Target, an ABM domain-containing protein from an Actinomycetota bacterium: MSTIIISAMFSWKDGADSSSVGAAHKALADFAGGIPGVRVCRYGLNEEERTSTVYAVYDSPAALQDTFDALVTRGGDIVAEESALTELVPGQTYVQGSKQALDAIGKVIDGWGLRRFHTDTQGNSHLAL

Starting binder, an 88-residue minibinder: MSEEEIRRRARKVVGAVVAVDRLYRNASDEDFDEGFEKVEAAHGPLIDDLSDEEVREALRRAERFSPRVQRRLRELLRRSPSYRALVR

The two are predicted to dock like this:
């Protein structure tokens, strides 16, 4: 079992305010936090830059897959609210894990357009929370 | 059917399409279609039972999203008797 870490960067659309963006990110974090194997899902706002981050830690590739499936099948309105207020910043959204873990979930990573960063499985270290 | 319930049901249908569009934005056509099939399986019964008002609300709500979202929503709605009657 290999931990996967995602760090996502968002820019805010014209007219979006920090209260609404924060509420949208919170709803997503609360939804994801209820899914087995999601260890961390947090967000942060930068009002001056009009950017925000979401940081998530998954116990396994399966936990990440389950989260994406749940967002598509049960959490679509949550995703849609975030999409109405924000855009993902290309090239500043990352996924980290062992090469084996990232390969196992490659379709999700590639489908979302995440940049991959891996560590050799023998020297790999994982966040234990 | 209350206006709040119409909005809630329309929001679910549009939201599912938006979620696939956002989470699979860079996927191959095959992988995107697999994601879309999950939406259809999860929401098919809801779509089958949409009223005329709910279909119109879903179409209106989708206007703020991309042409691809709007096209995919219409593809999903083709199973709805209410939608088929609307576009006939």
């Amino acid at each position: 079992m290999s931990t996967i870490i995602i760090s996502a960067m968002f820019s805010w659309k014209d007219g979006a305010d920090s209260s609404s963006v924060g509420a949208a990110h919170k709803a997503l974090a609360d939804f994801a936090g209820g899914i087995p194997g999601v260890r961390v899902c947090r967000y942060g706002l930068n009002e001056e830059e009009r950017t925000s981050t979401v940081y998530a830690v998954y116990d396994s590739p399966a936990a990440l897959q389950d989260t994406f499936d749940a967002l598509v099948t049960r959490g679509g309105d949550i995703v849609a609210e975030e999409s109405a207020l924000t855009e993902l910043v290309p090239g500043q959204t990352y996924v980290q894990g062992s090469k084996q873990a990232l390969d196992a979930i490659g379709k999700v990573i590639d489908g979302w357009g995440l940049r991959r960063f891996h560590t050799d499985t023998q020297g790999n270290s994982h966040l234990a929370l | 059917m209350s206006e709040e319930e119409i909005r809630r049901r329309a929001r679910k249908v549009v939201g599912a399409v938006v979620a696939v569009d956002r989470l699979y934005r860079n996927a191959s056509d095959e992988d995107f279609d697999e994601g879309f099939e999950k939406v259809e399986a999860a929401h098919g019964p809801l779509i089958d039972d949409l009223s005329d008002e709910e279909v119109r609300e879903a179409l209106r709500r989708a206007e703020r999203f991309s042409p691809r979202v709007q096209r995919r929503l219409r593809e999903l709605l083709r199973r709805s008797p209410s939608y088929r009657a609307l576009v006939r």

The site is largely helical. The target's Phe68, Leu71, Val72, Val79 and Trp112 form a hydrophobic patch, with charged residues such as Asp69, Asp77, Glu81 and Lys107 around it. All structures and binding effects here are computed estimates, not measurements. Each mutant is made from, and compared with, the baseline: the best binder so far.

## Mutant 1

Q: What happens on changing arginine 11 to glycine, leucine 23 to phenylalanine and alanine 41 to glutamate?

A: Predicted binding is stronger, and this becomes the baseline. Phe23, on the first helix, keeps leucine's contacts with target Phe68, Leu71 and Trp112 and adds Val72 and Val79, plausibly filling the patch better. Positions 11 and 41 contribute little direct contact, though no mutation is tested alone.

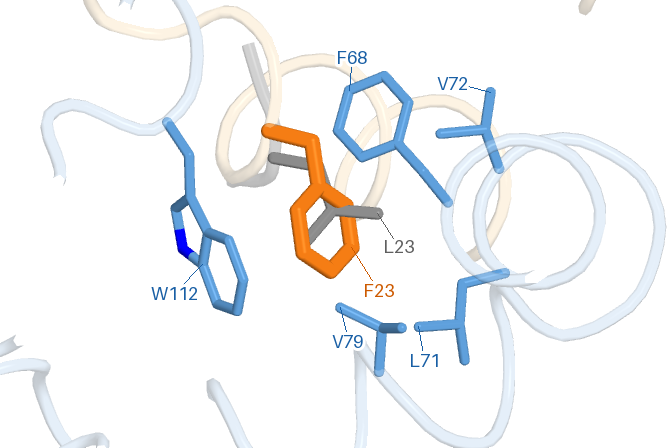
Leucine 23 to phenylalanine near target Phe68, Leu71 and Trp112, with the old side chain gray, the new orange and target residues blue. In every panel, a dashed line is a polar contact in that particular model; the text goes by what most predictions agree on, which may be fewer bonds.

## Mutant 2

Q: What about alanine 27 to serine, glycine 35 to leucine and phenylalanine 65 to glutamine?

A: These are predicted to diminish binding greatly. In a binder loop, Phe65 rests against target Ala80, Ser83 and Ala84, whereas Gln65 finds no lasting partner. Positions 27 and 35 only graze the target, before and after.

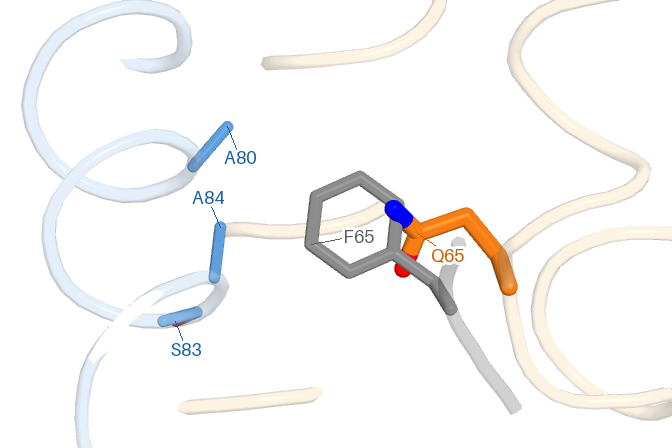
Phenylalanine 65 to glutamine, with target Ala80, Ser83 and Ala84.

## Mutant 3

Q: How do arginine 22 to leucine and tyrosine 24 to alanine fare?

A: Predicted binding is much weaker. Leu22 trades arginine's contacts with target Val79, Glu82 and Ser83 for Trp112. Ala24 lacks the ring that lay against target Phe68, a possible source of the loss.

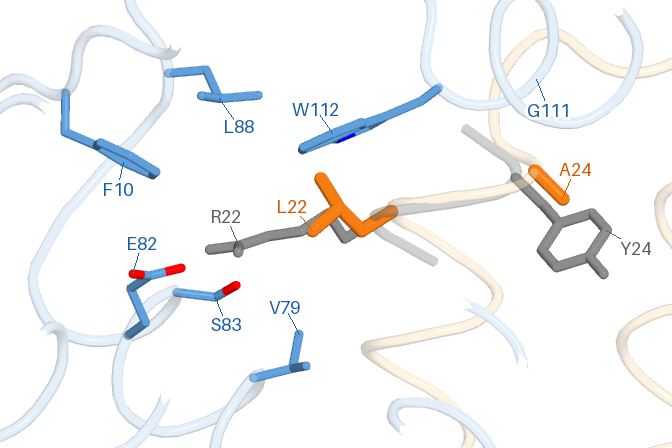
Arginine 22 to leucine and tyrosine 24 to alanine, with target Val79, Glu82 and Trp112.

## Mutant 4

Q: What follows from phenylalanine 23 to asparagine and histidine 43 to phenylalanine?

A: A large drop in binding is predicted. Small, polar Asn23 hydrogen-bonds to the backbone of target Phe68 but leaves Leu71, Val72 and Val79, probably underfilling the patch. On the second helix, Phe43 touches target Thr73 without histidine's hydrogen bond.

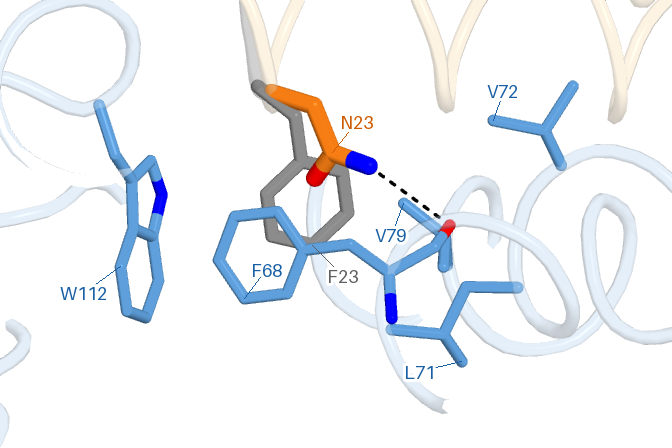
Phenylalanine 23 to asparagine, with target Phe68, Leu71 and Trp112.

## Mutant 5

Q: And phenylalanine 23 to methionine with alanine 27 to tyrosine?

A: Predicted binding is far weaker. Flexible Met23 stays hydrophobic but loses target Val72, Val79 and the backbone hydrogen bond to Trp112. Tyr27 gains contact with target Lys107, Asp110 and Gly111, so added contact alone does not ensure improvement.

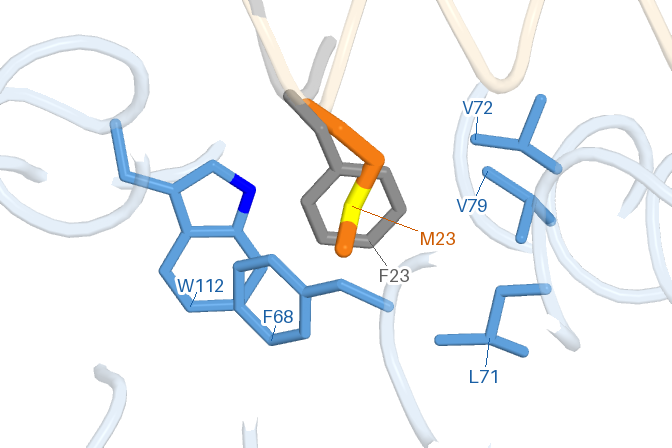
Phenylalanine 23 to methionine, with target Val72, Val79 and Trp112.

## Mutant 6

Q: What do lysine 38 to arginine and arginine 64 to tyrosine do?

A: They are predicted to diminish binding. Arg38 preserves the salt bridge to target Asp69. Uncharged Tyr64, on the third helix, loses the bridge to target Glu81 and contact with Ala84, making it the likelier cause.

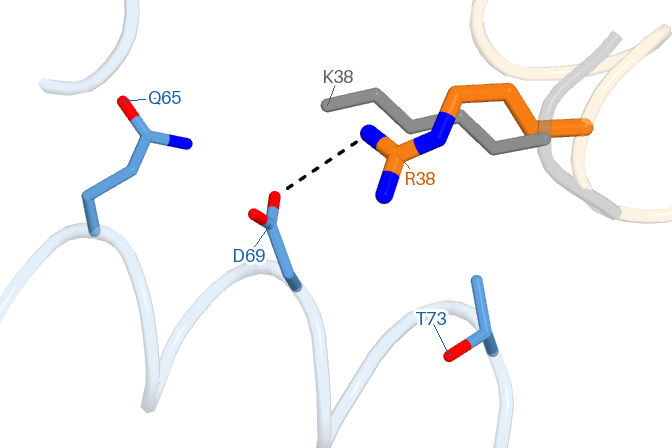
Lysine 38 to arginine, with target Gln65, Asp69 and Thr73.

## Mutant 7

Q: How about valine 18 to isoleucine with phenylalanine 65 to glutamine?

A: The pair is predicted to boost binding and joins the baseline. The longer Ile18 shifts from target Ala80 to Val79 and Ser83, while Gln65 now hydrogen-bonds to Ser83. Binder Arg7, Arg8 and Lys12 also engage target Glu81, Asp77 and Arg74, respectively. Glutamine 65 appeared in mutant 2 too, so its companions seem to matter.

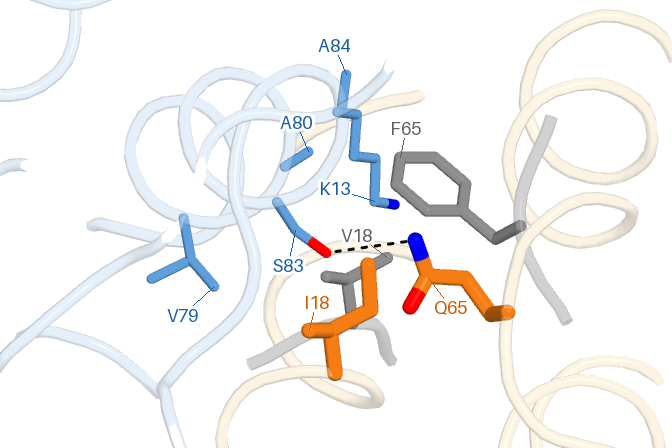
Valine 18 to isoleucine and phenylalanine 65 to glutamine, with target Val79, Ala80 and Ser83.

## Mutant 8

Q: What comes of arginine 7 to asparagine and alanine 19 to valine?

A: Predicted binding falls sharply. Asn7 loses the salt bridge to target Glu81, and binder Arg8 and Lys12 release Asp77. Val19 adds target Phe68 and Leu71 to its contacts, but its bulk may displace the helix.

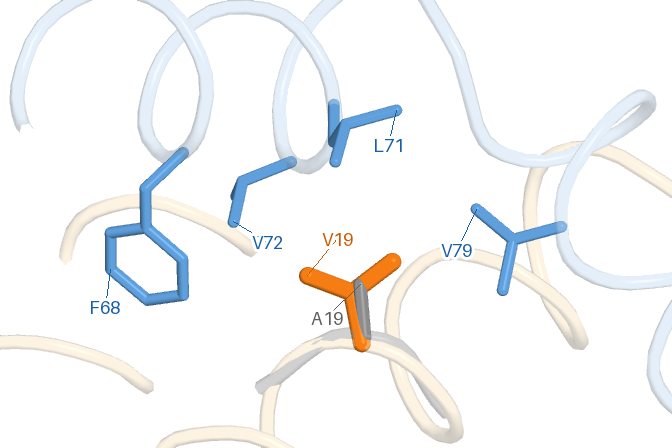
Alanine 19 to valine, with target Phe68, Leu71, Val72 and Val79.

## Mutant 9

Q: What if we change glycine 11 to asparagine, glycine 15 to tyrosine and arginine 22 to asparagine?

A: Binding is predicted to be much weaker. Both glycines lie near target Gly76 and Ala80. Tyr15 pushes a ring into that space, Asn11 finds no partner, and binder Arg7 and Arg8 disengage, suggesting crowding. Asn22 swaps the bridge to target Glu82 for contact with Val79.

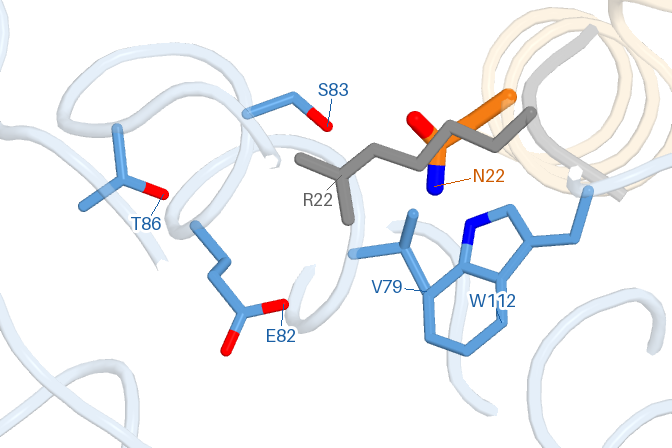
Arginine 22 to asparagine, with target Val79, Glu82 and Ser83.

## Mutant 10

Q: What results from lysine 12 to methionine, arginine 22 to asparagine and alanine 42 to asparagine?

A: Predicted binding is essentially unchanged, and the baseline stays. Met12 replaces lysine's polar bonds to target Arg74 and Asp77 with packing against Arg74 and Gly76. Asn22 loses the bridge to target Glu82, and position 42 still meets Thr73. Neither salt bridge appears indispensable.

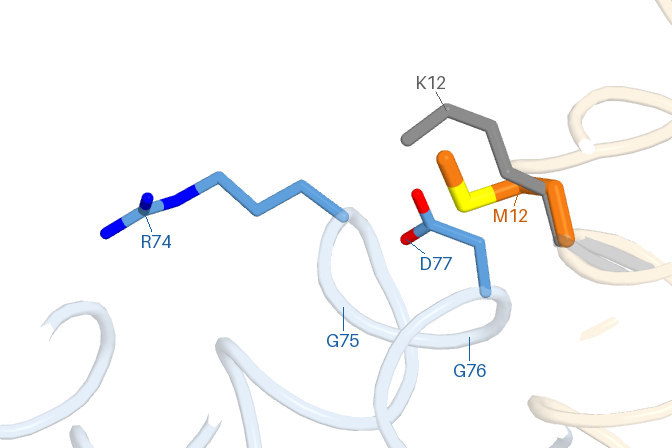
Lysine 12 to methionine, with target Arg74, Gly76 and Asp77.

## Mutant 11

Q: How do arginine 22 to tyrosine and asparagine 26 to leucine compare?

A: Predicted binding is weaker. Tyr22 leaves target Glu82 for Trp112. In the loop, Leu26 still touches target Gly111 but loses asparagine's hydrogen bonds to it, which may loosen this edge.

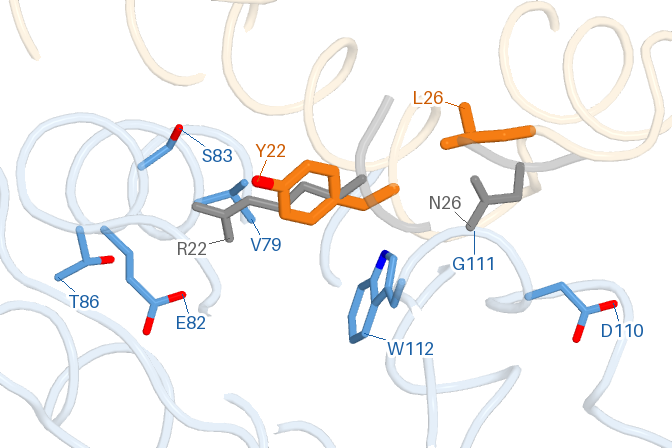
Arginine 22 to tyrosine and asparagine 26 to leucine, with target Glu82, Gly111 and Trp112.

## Mutant 12

Q: What about arginine 7 to glycine and lysine 38 to tryptophan?

A: They are predicted to diminish binding severely. Both remove a positive charge, breaking salt bridges to target Glu81 and Asp69, respectively, with nothing in exchange. Binder Arg8 and Lys12 again release target Asp77.

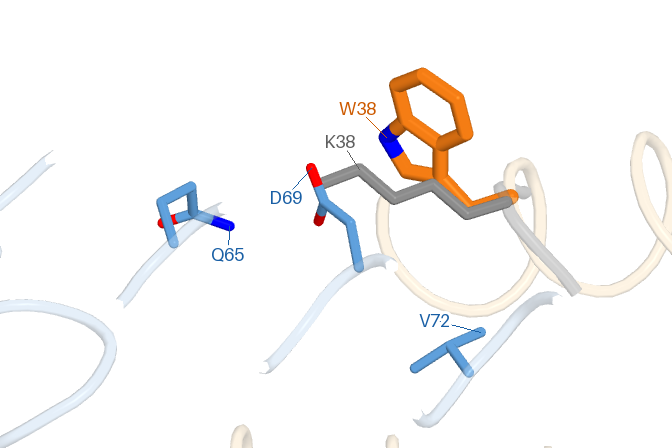
Lysine 38 to tryptophan, with target Gln65, Asp69 and Val72.

## Mutant 13

Q: What happens with arginine 8 to glycine, lysine 12 to histidine and asparagine 26 to serine?

A: Much weaker binding is predicted. Gly8 hardly reaches target Asp77, His12 touches it without a salt bridge, and Ser26 loses the hydrogen bonds to target Gly111. Both ends of the first helix probably lose their hold.

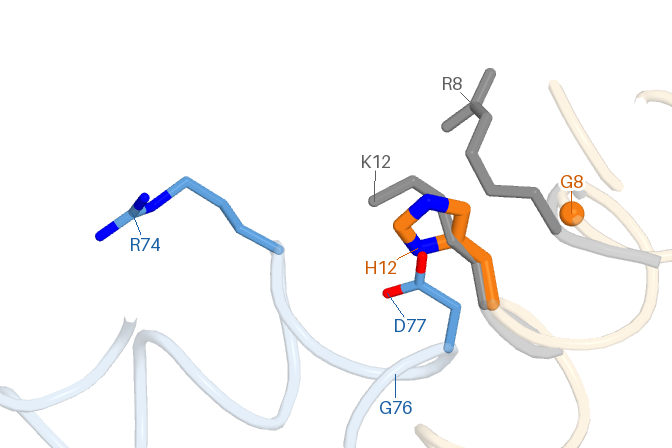
Lysine 12 to histidine and arginine 8 to glycine, with target Arg74 and Asp77.

## Mutant 14

Q: And isoleucine 6 to alanine, glycine 11 to arginine and leucine 46 to aspartate?

A: Predicted binding drops steeply. Restored Arg11 only brushes target Asp77, and binder Arg7, Arg8 and Lys12 lose contacts. Positions 6 and 46 have no stable target partners, but losing their hydrophobic bulk might unsettle the binder's fold.

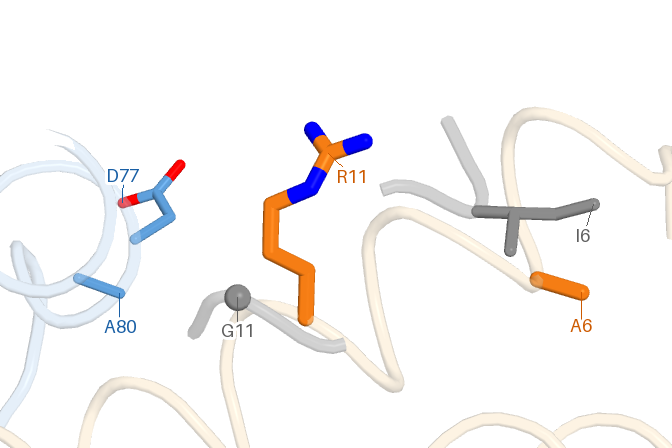
Glycine 11 to arginine and isoleucine 6 to alanine, with target Asp77 and Ala80.

## Mutant 15

Q: What do arginine 22 to leucine and arginine 61 to valine bring?

A: Predicted binding is stronger, giving a new baseline. Leu22 exchanges the bridge to target Glu82 for hydrophobic contact with Trp112, and Val61 gives up bonds to target Ala80 and Glu81. Binder Gly11 gains a backbone hydrogen bond to target Asp77, and binder Ala16 meets Val72, suggesting the helix reseats. In hindsight, Ala24 looks the likelier liability in mutant 3.

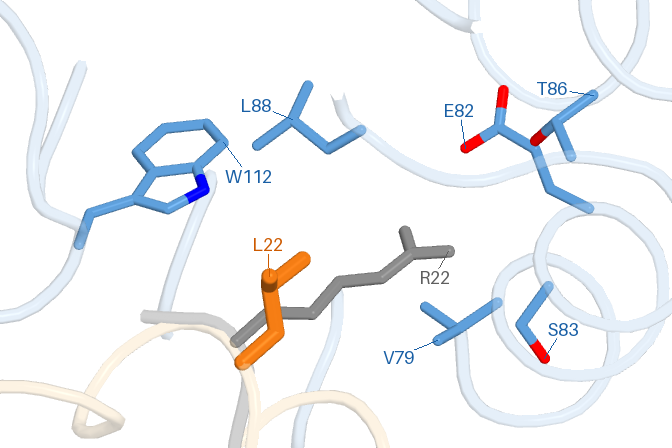
Arginine 22 to leucine, with target Val79, Glu82 and Trp112.

## Mutant 16

Q: How do glycine 11 to tyrosine, arginine 25 to proline and histidine 43 to asparagine perform?

A: They are predicted to diminish binding markedly. Tyr11 spreads over target Asp77, Ala80 and Glu81 but loses glycine's backbone hydrogen bond. Pro25, lacking an amide hydrogen, loses the backbone bond to target Gly111. Asn43 hydrogen-bonds to target Thr73 instead of Val72.

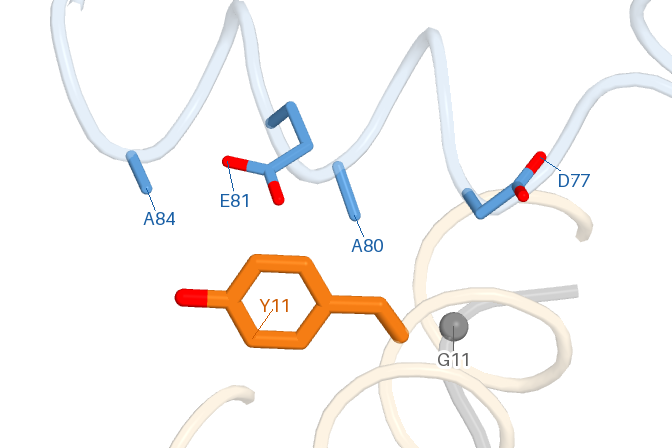
Glycine 11 to tyrosine, with target Asp77, Ala80 and Glu81.

## Mutant 17

Q: What of isoleucine 18 to leucine and valine 20 to isoleucine?

A: Predicted binding is far weaker. Leu18 only skims target Val79, while Ile20 retains Val72. Binder Gly11, Ala16 and Gln65 lose their contacts, so even similar side chains may disturb the fit.

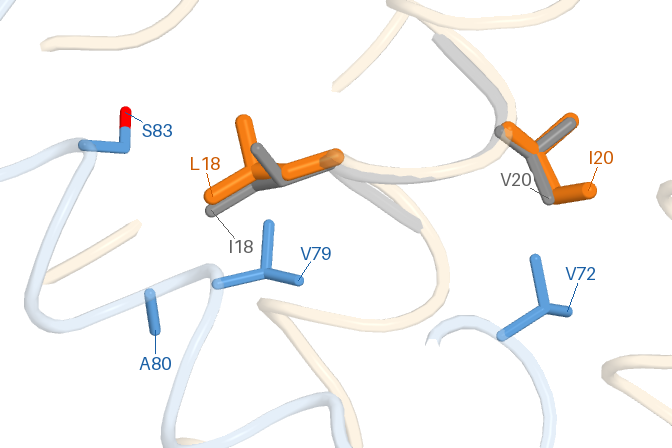
Isoleucine 18 to leucine and valine 20 to isoleucine, with target Val72 and Val79.

## Mutant 18

Q: What follows from isoleucine 18 to valine and arginine 64 to threonine?

A: A large loss of binding is predicted. Val18 still meets target Val79, position 64 has little contact either way, and binder Ala19 replaces Ala16 against target Val72. These modest changes do not explain the drop.

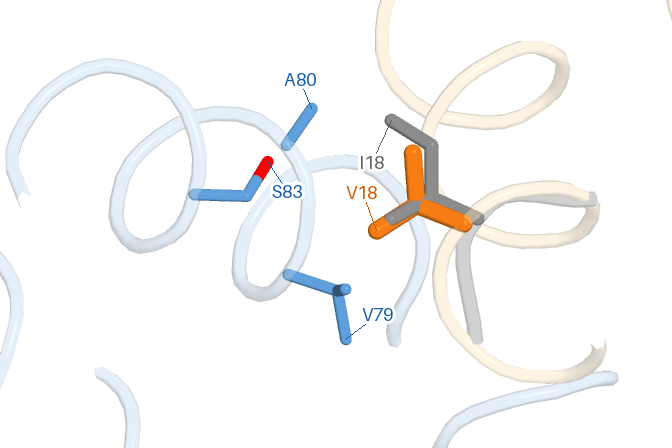
Isoleucine 18 to valine, with target Val79, Ala80 and Ser83.

## The resulting binder

Mutant 15 is best overall, with a confidently modelled interface and much stronger predicted binding than the start. It carries Gly11, Ile18, Leu22, Phe23, Glu41, Val61 and Gln65.

Final binder: MSEEEIRRRAGKVVGAVIAVDLFYRNASDEDFDEGFEKVEEAHGPLIDDLSDEEVREALRVAERQSPRVQRRLRELLRRSPSYRALVR

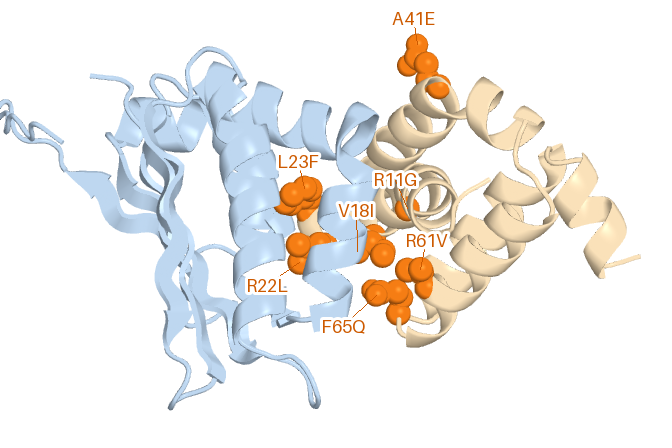
The final complex, target pale blue and binder pale orange, with side chains that differ from the start as orange spheres.

Q: What does this target want?

A: The predictions favor a hydrophobic center on the binder's first helix: Phe23 against target Phe68, Leu71 and Trp112, Leu22 against Trp112, Ile18 and Ala19 against Val79, and Val20 against Val72. Around it, they favor positive binder residues, with Arg7 facing target Glu81, Arg8 facing Asp77 and Lys38 facing Asp69. Binder positions 25 and 26 should keep their backbone hydrogen bonds to target Gly111, while positions 12 and 22 tolerate some variety.

Because mutations come in groups, individual blame is uncertain. Still, the predictions argue against bulk at binder positions 11, 15 and 19, replacing Phe23 or Ile18, stripping Tyr24's ring, proline at 25, and removing the charge at 7 or 38.